# A helical minibinder against a YbjN domain-containing protein

A histidine sits on a strand of the target, a YbjN domain-containing protein from Actinomycetes, in a site that mixes aromatic rings with charged side chains. A 63-residue helical minibinder was varied against this site. All structures were computed, and every effect on binding was a call based on a model's assessment of the interface, never a measurement.

Target: MTEPLCATLIERYLCTRGRRYFRGQHDGEFFFVTDAHPQRLHVHLEISPAHPEVFAIRVAPACFFPAGDRALLARFADRWNTQRRGVTAIVHNSSDPQRIGVTAYKSQWIAGPVDFSEFAVFVDRAIGASIELFGELNRVAELPQTPPLMRDAG

Starting binder: MNYEEFQEKAKEAKNKKGLKKLKKYIKKNAKSKEDYRELVRYAIDYLIDEHDFTEEQLKILFQ

Predicted starting complex, target first:
């Protein structure tokens, strides 16, 4: 059975997996959390409002790295990305110039009806690969357990 | 973005009224899609860790 890429499809996936989730600022945007050890990971699922056939998955912890870690993180991301393991490691600036982030990213152009089971496997694999990414990153760079912003005032 | 002001709003988000104020702050102060996602991640972590909110209570944040 096939159906178009839409918010209802994403909600069906989330409900089928027993996920408690939060809607974002637009119809095709959803957030939920995982209990990935050693830290919580946040999953963002989005149908692009500007490009409604583009489905994107972003997985990240709430924490950031000091800007001094950029070379280390870039080397990690390059190595991970060369292995082509289902998600792309993106090292990016944050709104705070002293901080950089790492996001696991996957997008797909879905130009027609999609089989729910294939969609669900696609999302599951991206989340699983993201958990592997941050597990390996934690062995290379020690991740903060709590966002420094909320406790250190900056 | 003013992190001290954000932290203050997050500390005040102990009930439905406070959660709605935090939502308004995030919407007003996110200057890009990346800022929005950043603020949402910090808010969720803070509310779960510091206020012990359930996922259902957090739904109010995103209504």
């Amino acid at each position: 059975m096939t159906e178009p890429l839409c918010a209802t499809l994403i909600e069906r996936y989330l409900c089928t997996r027993g996920r408690r989730y939060f809607r974002g600022q637009h119809d095709g945007e959803f957030f939920f959390v995982t209990d990935a050890h050693p830290q919580r990971l946040h999953v963002h699922l989005e149908i692009s409002p500007a490009h409604p056939e583009v489905f994107a998955i972003r997985v990240a912890p709430a924490c950031f790295f000091p800007a001094g870690d950029r070379a280390l993180l870039a080397r990690f991301a390059d190595r991970w990305n060369t292995q082509r393991r289902g998600v792309t490691a993106i090292v990016h600036n944050s709104s705070d110039p002293q901080r950089i982030g790492v996001t696991a990213y996957k997008s797909q152009w879905i130009a027609g009806p999609v089989d729910f089971s294939e969609f669900a496997v696609f999302v599951d694999r991206a989340i699983g690969a993201s958990i592997e990414l941050f597990g390996e990153l934690n062995r290379v760079a020690e991740l903060p357990q709590t966002p420094p912003l909320m406790r250190d005032a900056g | 973005m003013n992190y001290e002001e954000f932290q203050e709003k997050a500390k005040e988000a102990k009930n439905k009224k406070g959660l709605k104020k935090l939502k308004k702050y995030i919407k007003k102060n996110a200057k890009s899609k990346e800022d929005y996602r950043e603020l949402v991640r910090y808010a969720i972590d803070y509310l779960i860790d510091e206020h012990d909110f359930t996922e259902e209570q957090l739904k109010i944040l995103f209504q």

Each trial was compared with the baseline, the best design up to that point. Mutations always refer to the binder.

## The Met150 loop and the Phe22 patch

Trial 1, p.Tyr46Phe, removed the hydroxyl from a helix 3 tyrosine that lay against target Met150. Relative to the baseline, it made the predicted interaction weaker. The variant could not be placed reliably, so its contacts offered no explanation.

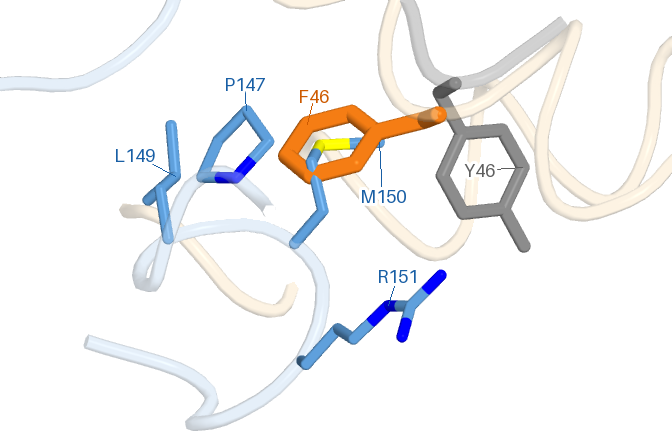
Mutation p.Tyr46Phe overlaid on the earlier pose near target Leu149 and Met150, with the old side chain gray, the new one orange and target residues blue. Only one of the repeated predictions is pictured each time, with dashes for its possible hydrogen bonds; the text counts only contacts that most of the models share.

Trial 2, p.Phe62Ile, replaced a helix 4 ring resting on target Phe22 and Arg23. After this mutation, the predicted affinity was lower. The binding mode was again uncertain, but a branched side chain may cover this patch less well than a flat ring.

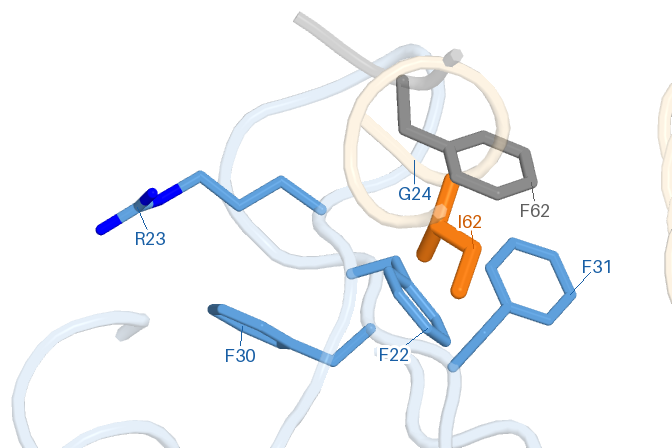
Mutation p.Phe62Ile overlaid on the earlier pose near target Phe22, Arg23 and Phe31.

## Helix 3 across the strands

Trial 3, p.Arg37Leu, changed a helix 3 arginine that touched target Phe31, His44 and Arg58. The thing to know is that it greatly strengthened the modelled interaction, and it became the baseline. Leucine kept the Phe31 contact, and binder Lys33 gained a salt bridge to target Glu29. Removing a positive charge beside Arg58 probably relieved repulsion while preserving nonpolar packing.

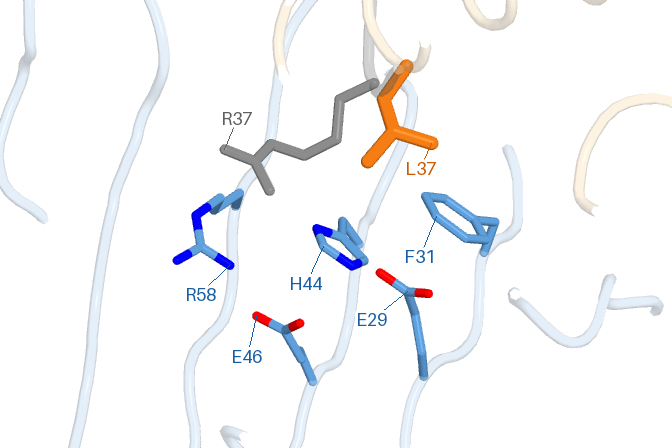
Mutation p.Arg37Leu beside target Phe31, His44 and Arg58.

Trial 4, p.Lys33Arg, altered the lysine paired with target Glu29. Against the baseline, it made the computed interaction weaker. Arginine kept that bridge and also reached target Glu46 and Gln25, but binder Gln7, Asp45 and Ile48 lost contacts. The local gain may have come at the expense of the fit elsewhere.

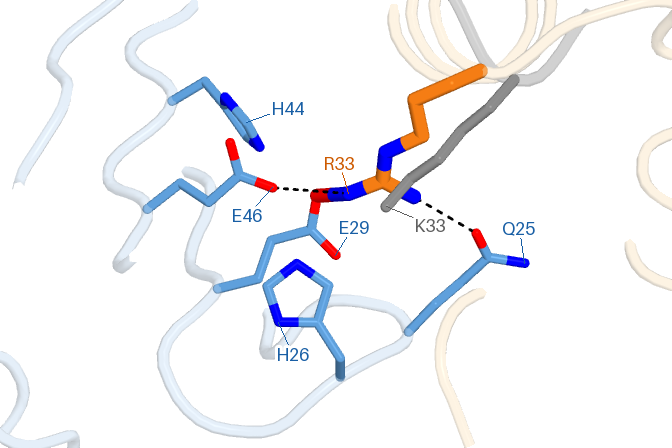
Mutation p.Lys33Arg beside target Gln25, Glu29 and Glu46.

Trial 5 combined p.Glu38Leu, p.Ile48Met and p.Phe62Gln. The old residues touched, respectively, target Ser94, Val33, and the Phe22 and Phe31 rings. Afterward, the expected affinity was much lower. No dependable pose emerged. Losing the ring at position 62 fitted trial 2, but no single mutation could be blamed.

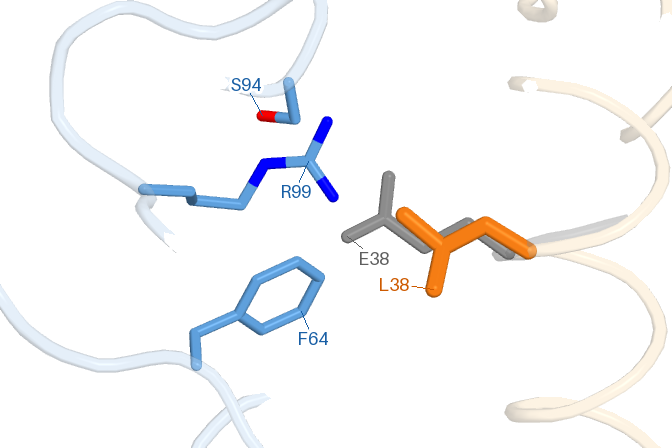
Mutation p.Glu38Leu overlaid on the earlier pose near target Phe64, Ser94 and Arg99.

Trial 6 combined p.Lys33Leu, p.Arg41Pro and p.Glu50Arg. Lys33 bridged to target Glu29, while Glu50 had no lasting partner. Arg41 lay against target His42, Ala60 and Ala62 and hydrogen-bonded to the Pro61 backbone. This set sharply weakened the predicted interaction. The binder shifted, the bridge and hydrogen bond disappeared, and Arg50 found no partner. Proline, which lacks a backbone amide hydrogen, may also have strained helix 3.

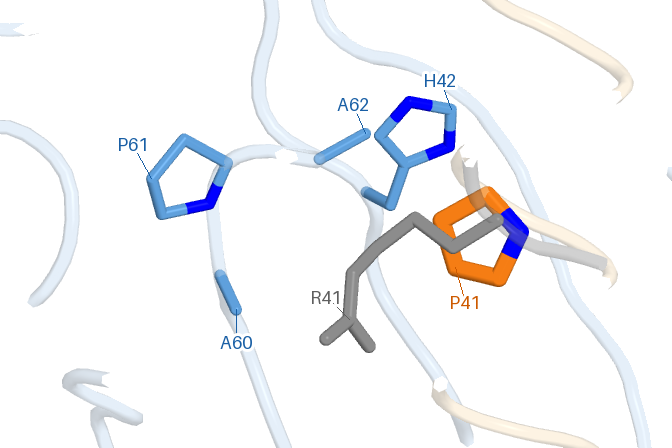
Mutation p.Arg41Pro beside target His42, Pro61 and Ala62.

## Around His42 and Arg40

Trial 7, p.Asp45Asn, neutralized a helix 3 aspartate that formed a salt bridge with target Arg40 and a hydrogen bond with His42. Compared with the baseline, it made the modelled interaction weaker. Asparagine still hydrogen-bonded to both, but the salt bridge was gone. Because the two side chains are similar in size, charge was the likely difference.

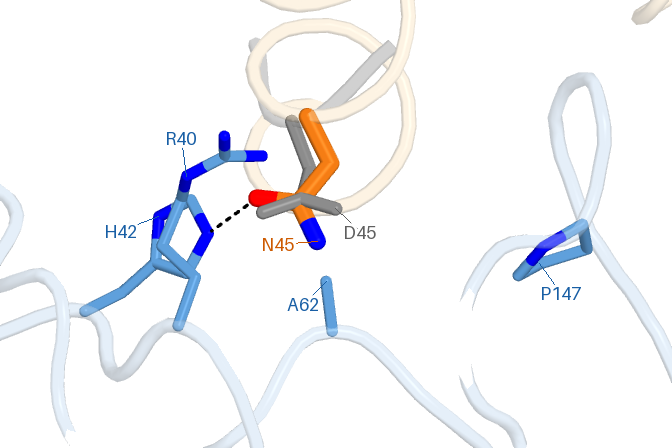
Mutation p.Asp45Asn beside target Arg40, His42 and Ala62.

Trial 8 combined p.Lys33Arg, p.Arg41Tyr and p.Asp49Arg. The old residues engaged target Glu29, the His42 and Pro61 region, and Arg40, respectively. After these mutations, the predicted affinity was lower. Tyr41 reached target Phe31 but missed the Pro61 backbone, and Arg49 lost the bridge to Arg40. Either loss could have mattered, although p.Lys33Arg had already been unfavorable alone.

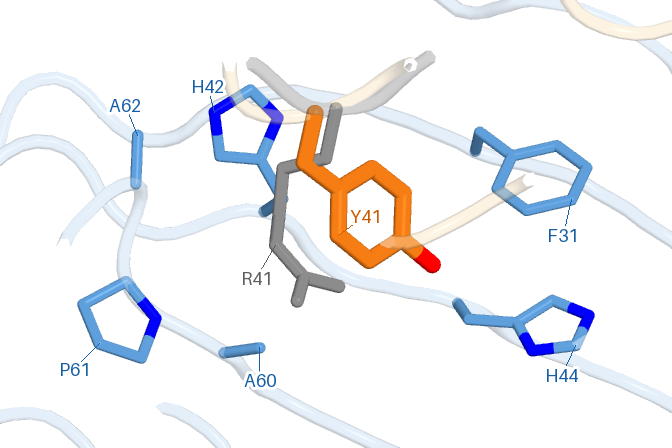
Mutation p.Arg41Tyr beside target Phe31, His42 and Pro61.

## Helix 4 and the flanking loops

Trial 9, p.Lys59Gln, replaced a helix 4 lysine that only grazed target Phe22. The main point is that it greatly strengthened the computed interaction, so it was carried forward. Glutamine settled against Phe22 and Arg23 and hydrogen-bonded to the Arg23 backbone. A neutral amide plausibly suited this loop better than a positive charge near an arginine.

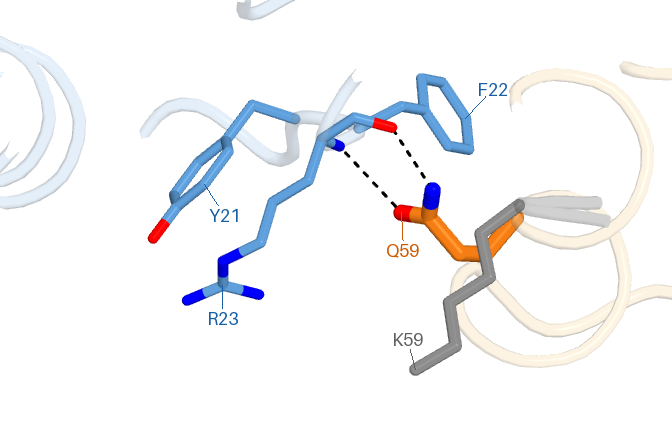
Mutation p.Lys59Gln beside target Phe22 and Arg23.

Trial 10 combined p.Gln7Leu, p.Tyr42Ile and p.Phe62Tyr. Gln7, in helix 1, touched target Met150 and hydrogen-bonded to the Leu149 backbone. Tyr42 lay on target Ala62, Cys63 and Phe64, and Phe62 on Phe22 and Phe31. Relative to the baseline, the set made the predicted interaction stronger, and all three were kept.

Leu7 and Ile42 both met target Leu149, Ile42 retained Phe64, and Tyr62 kept its aromatic partners. Binder Tyr3 also gained hydrogen bonds involving backbone atoms at target Ser95 and Asp96. Better nonpolar packing around Leu149 may have helped, but the credit could not be divided.

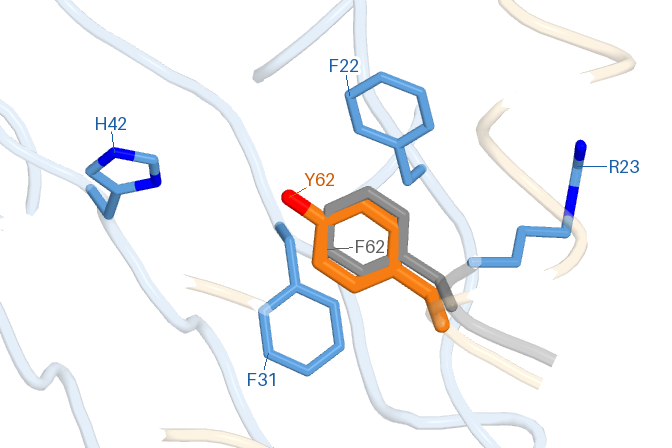
Mutation p.Phe62Tyr beside target Phe22, Arg23 and Phe31.

## The central site and the Phe64 side

Trial 11 combined p.Arg41Ile, p.Asp45Gln and p.Gln59Tyr. The old residues bonded to the target's Pro61 backbone, Arg40 and His42, and the Arg23 backbone, respectively. After the exchange, the modelled affinity was far lower. The binder moved, and of those polar links only the one to His42 survived. Ile41 and Tyr59 still packed against the target, suggesting that packing alone could not replace the lost bonds.

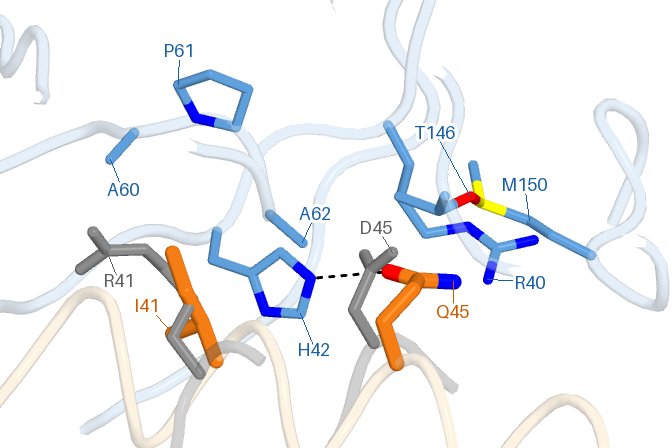
Mutations p.Asp45Gln and p.Arg41Ile beside target Arg40, His42 and Pro61.

Trial 12 combined p.Asp35Tyr, p.Ile42Val and p.Asp49Glu. Asp35 hydrogen-bonded to target Ser95, Ile42 touched Phe64 and Leu149, and Asp49 paired with Arg40. Together they left the predicted interaction essentially alone, and the baseline stood. Tyr35 lay on target Ser94 and Ser95, Val42 kept only Phe64, and Glu49 preserved the bridge. These positions may be tolerant, or gains and losses may have cancelled.

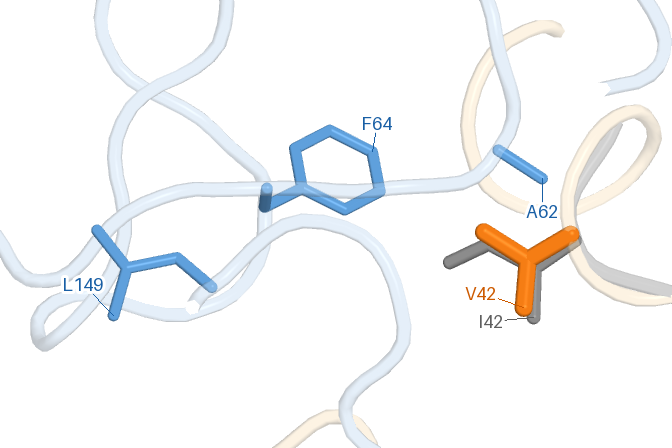
Mutation p.Ile42Val beside target Ala62, Phe64 and Leu149.

Trial 13, p.Tyr3Trp, enlarged a helix 1 ring nestled among target Phe64, Ser94 to Asp96, Arg99, Leu149 and Met150, with hydrogen bonds to Ser95 and Asp96. Against the baseline, it made the expected interaction weaker. Tryptophan retained only Phe64, Arg99 and Leu149. Tyrosine's shape and hydroxyl probably fitted the polar loop better.

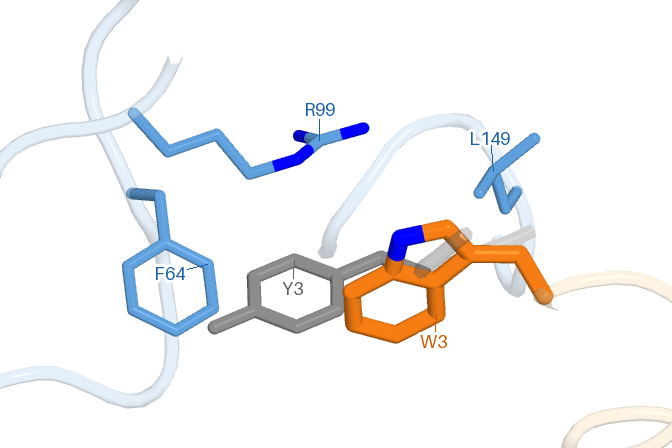
Mutation p.Tyr3Trp beside target Phe64, Arg99 and Leu149, with the old binder overlaid on the new pose.

Trial 14 combined p.Tyr3Phe, p.Ile42Phe and p.Asp45Thr. Tyr3 occupied that same niche, Ile42 touched target Phe64 and Leu149, and Asp45 held Arg40 and His42. Afterward, the computed affinity was lower. Phe3 lost the loop hydrogen bonds, Phe42 gained neighbors but left Leu149, and Thr45 kept only His42. The polar losses echoed trials 7 and 13, though none was isolated here.

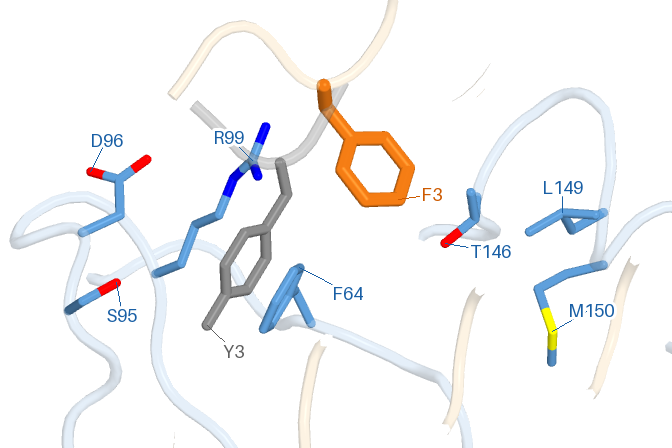
Mutation p.Tyr3Phe beside target Phe64, Ser95, Asp96 and Arg99.

## Along helices 3 and 4

Trial 15 combined p.Leu37Gln, p.Arg41Gln and p.Gln59Val. The old residues contacted target Phe31, the His42 and Pro61 region, and Phe22 and Arg23, respectively. The thing to know is that this set greatly weakened the predicted interaction. The binder adopted a different pose, with Gln41 on target Arg40 and neither Gln37 nor Val59 holding a partner. Removing several anchors at once probably undid the original arrangement.

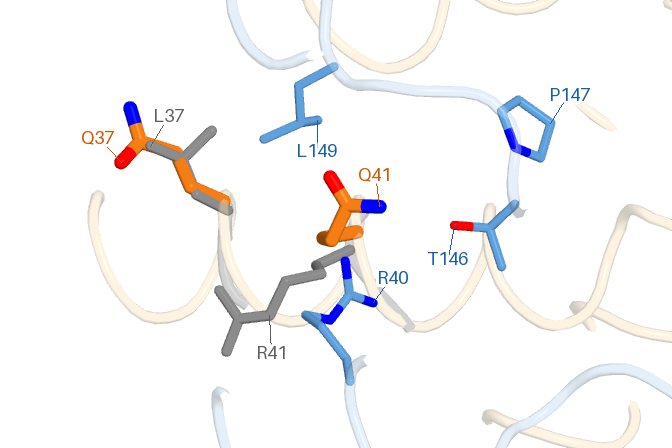
Mutations p.Arg41Gln and p.Leu37Gln with target Arg40, Thr146 and Leu149, and the old binder overlaid on the new pose.

Trial 16 repeated p.Tyr46Phe, now on a baseline where Tyr46 had no persistent target contact. It made the modelled interaction neither appreciably stronger nor weaker, and was not kept. Phenylalanine also stayed clear of the target. The contrast with trial 1 suggested that this mutation's effect depended on the surrounding design.

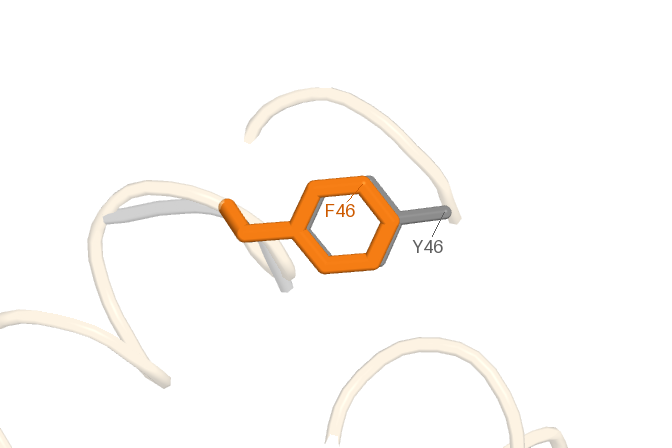
Mutation p.Tyr46Phe, with no target residue near enough to draw.

Trial 17 combined p.Arg41Gln, p.Asp45Glu and p.Gln59Met. Arg41 and Gln59 bonded to the target backbone at Pro61 and Arg23, while Asp45 held Arg40 and His42. After these mutations, the predicted affinity was lower. Glu45 kept both partners, but the two backbone bonds vanished and the pose shifted. Preserving the acid was apparently not enough.

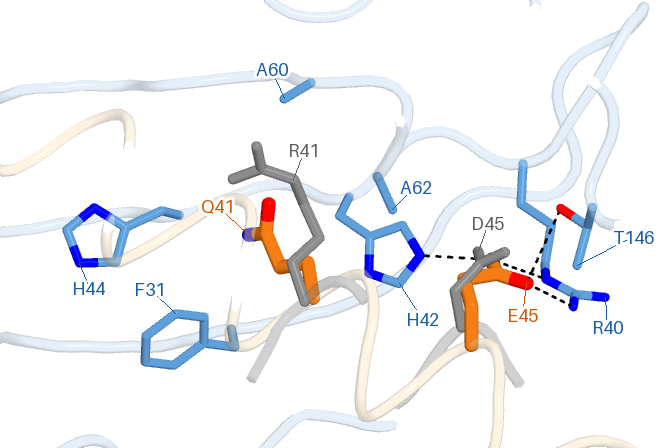
Mutations p.Asp45Glu and p.Arg41Gln beside target Arg40, His42 and Ala62.

## What the target wants

The best design came from trial 10 and carried p.Gln7Leu, p.Arg37Leu, p.Tyr42Ile, p.Lys59Gln and p.Phe62Tyr. It was predicted to bind far better than the start, with a confidently modelled interface.

Final binder: MNYEEFLEKAKEAKNKKGLKKLKKYIKKNAKSKEDYLELVRIAIDYLIDEHDFTEEQLQILYQ

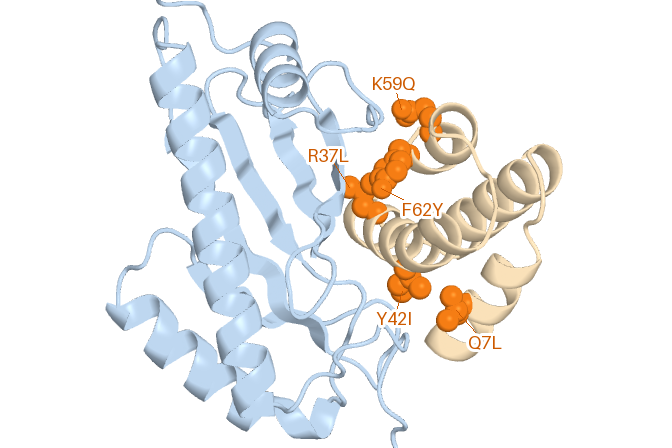
The final complex, with the target pale blue, the binder pale orange and the mutated side chains as orange spheres.

In helix 3, the predictions favored nonpolar Leu37 on target Phe31, Lys33 near Glu29 and Glu46, and acids at positions 45 and 49 facing Arg40, with Asp45 also bonding to His42. They favored keeping Arg41 for its reach to the target's Pro61 backbone, although it was only ever changed alongside other residues.

On the flanks, they favored Gln59 against the target's Arg23 backbone, an aromatic ring at position 62 on Phe22 and Phe31, and Tyr3 at the Ser95 loop. Aliphatic residues at positions 7 and 42, near target Leu149 and Phe64, had support only in combination.

The predictions argued against a positive charge beside target Arg58, a neutral residue at binder position 45, arginine at 33, tryptophan at 3, and sets of mutations that gave up hydrogen bonds to the target's backbone.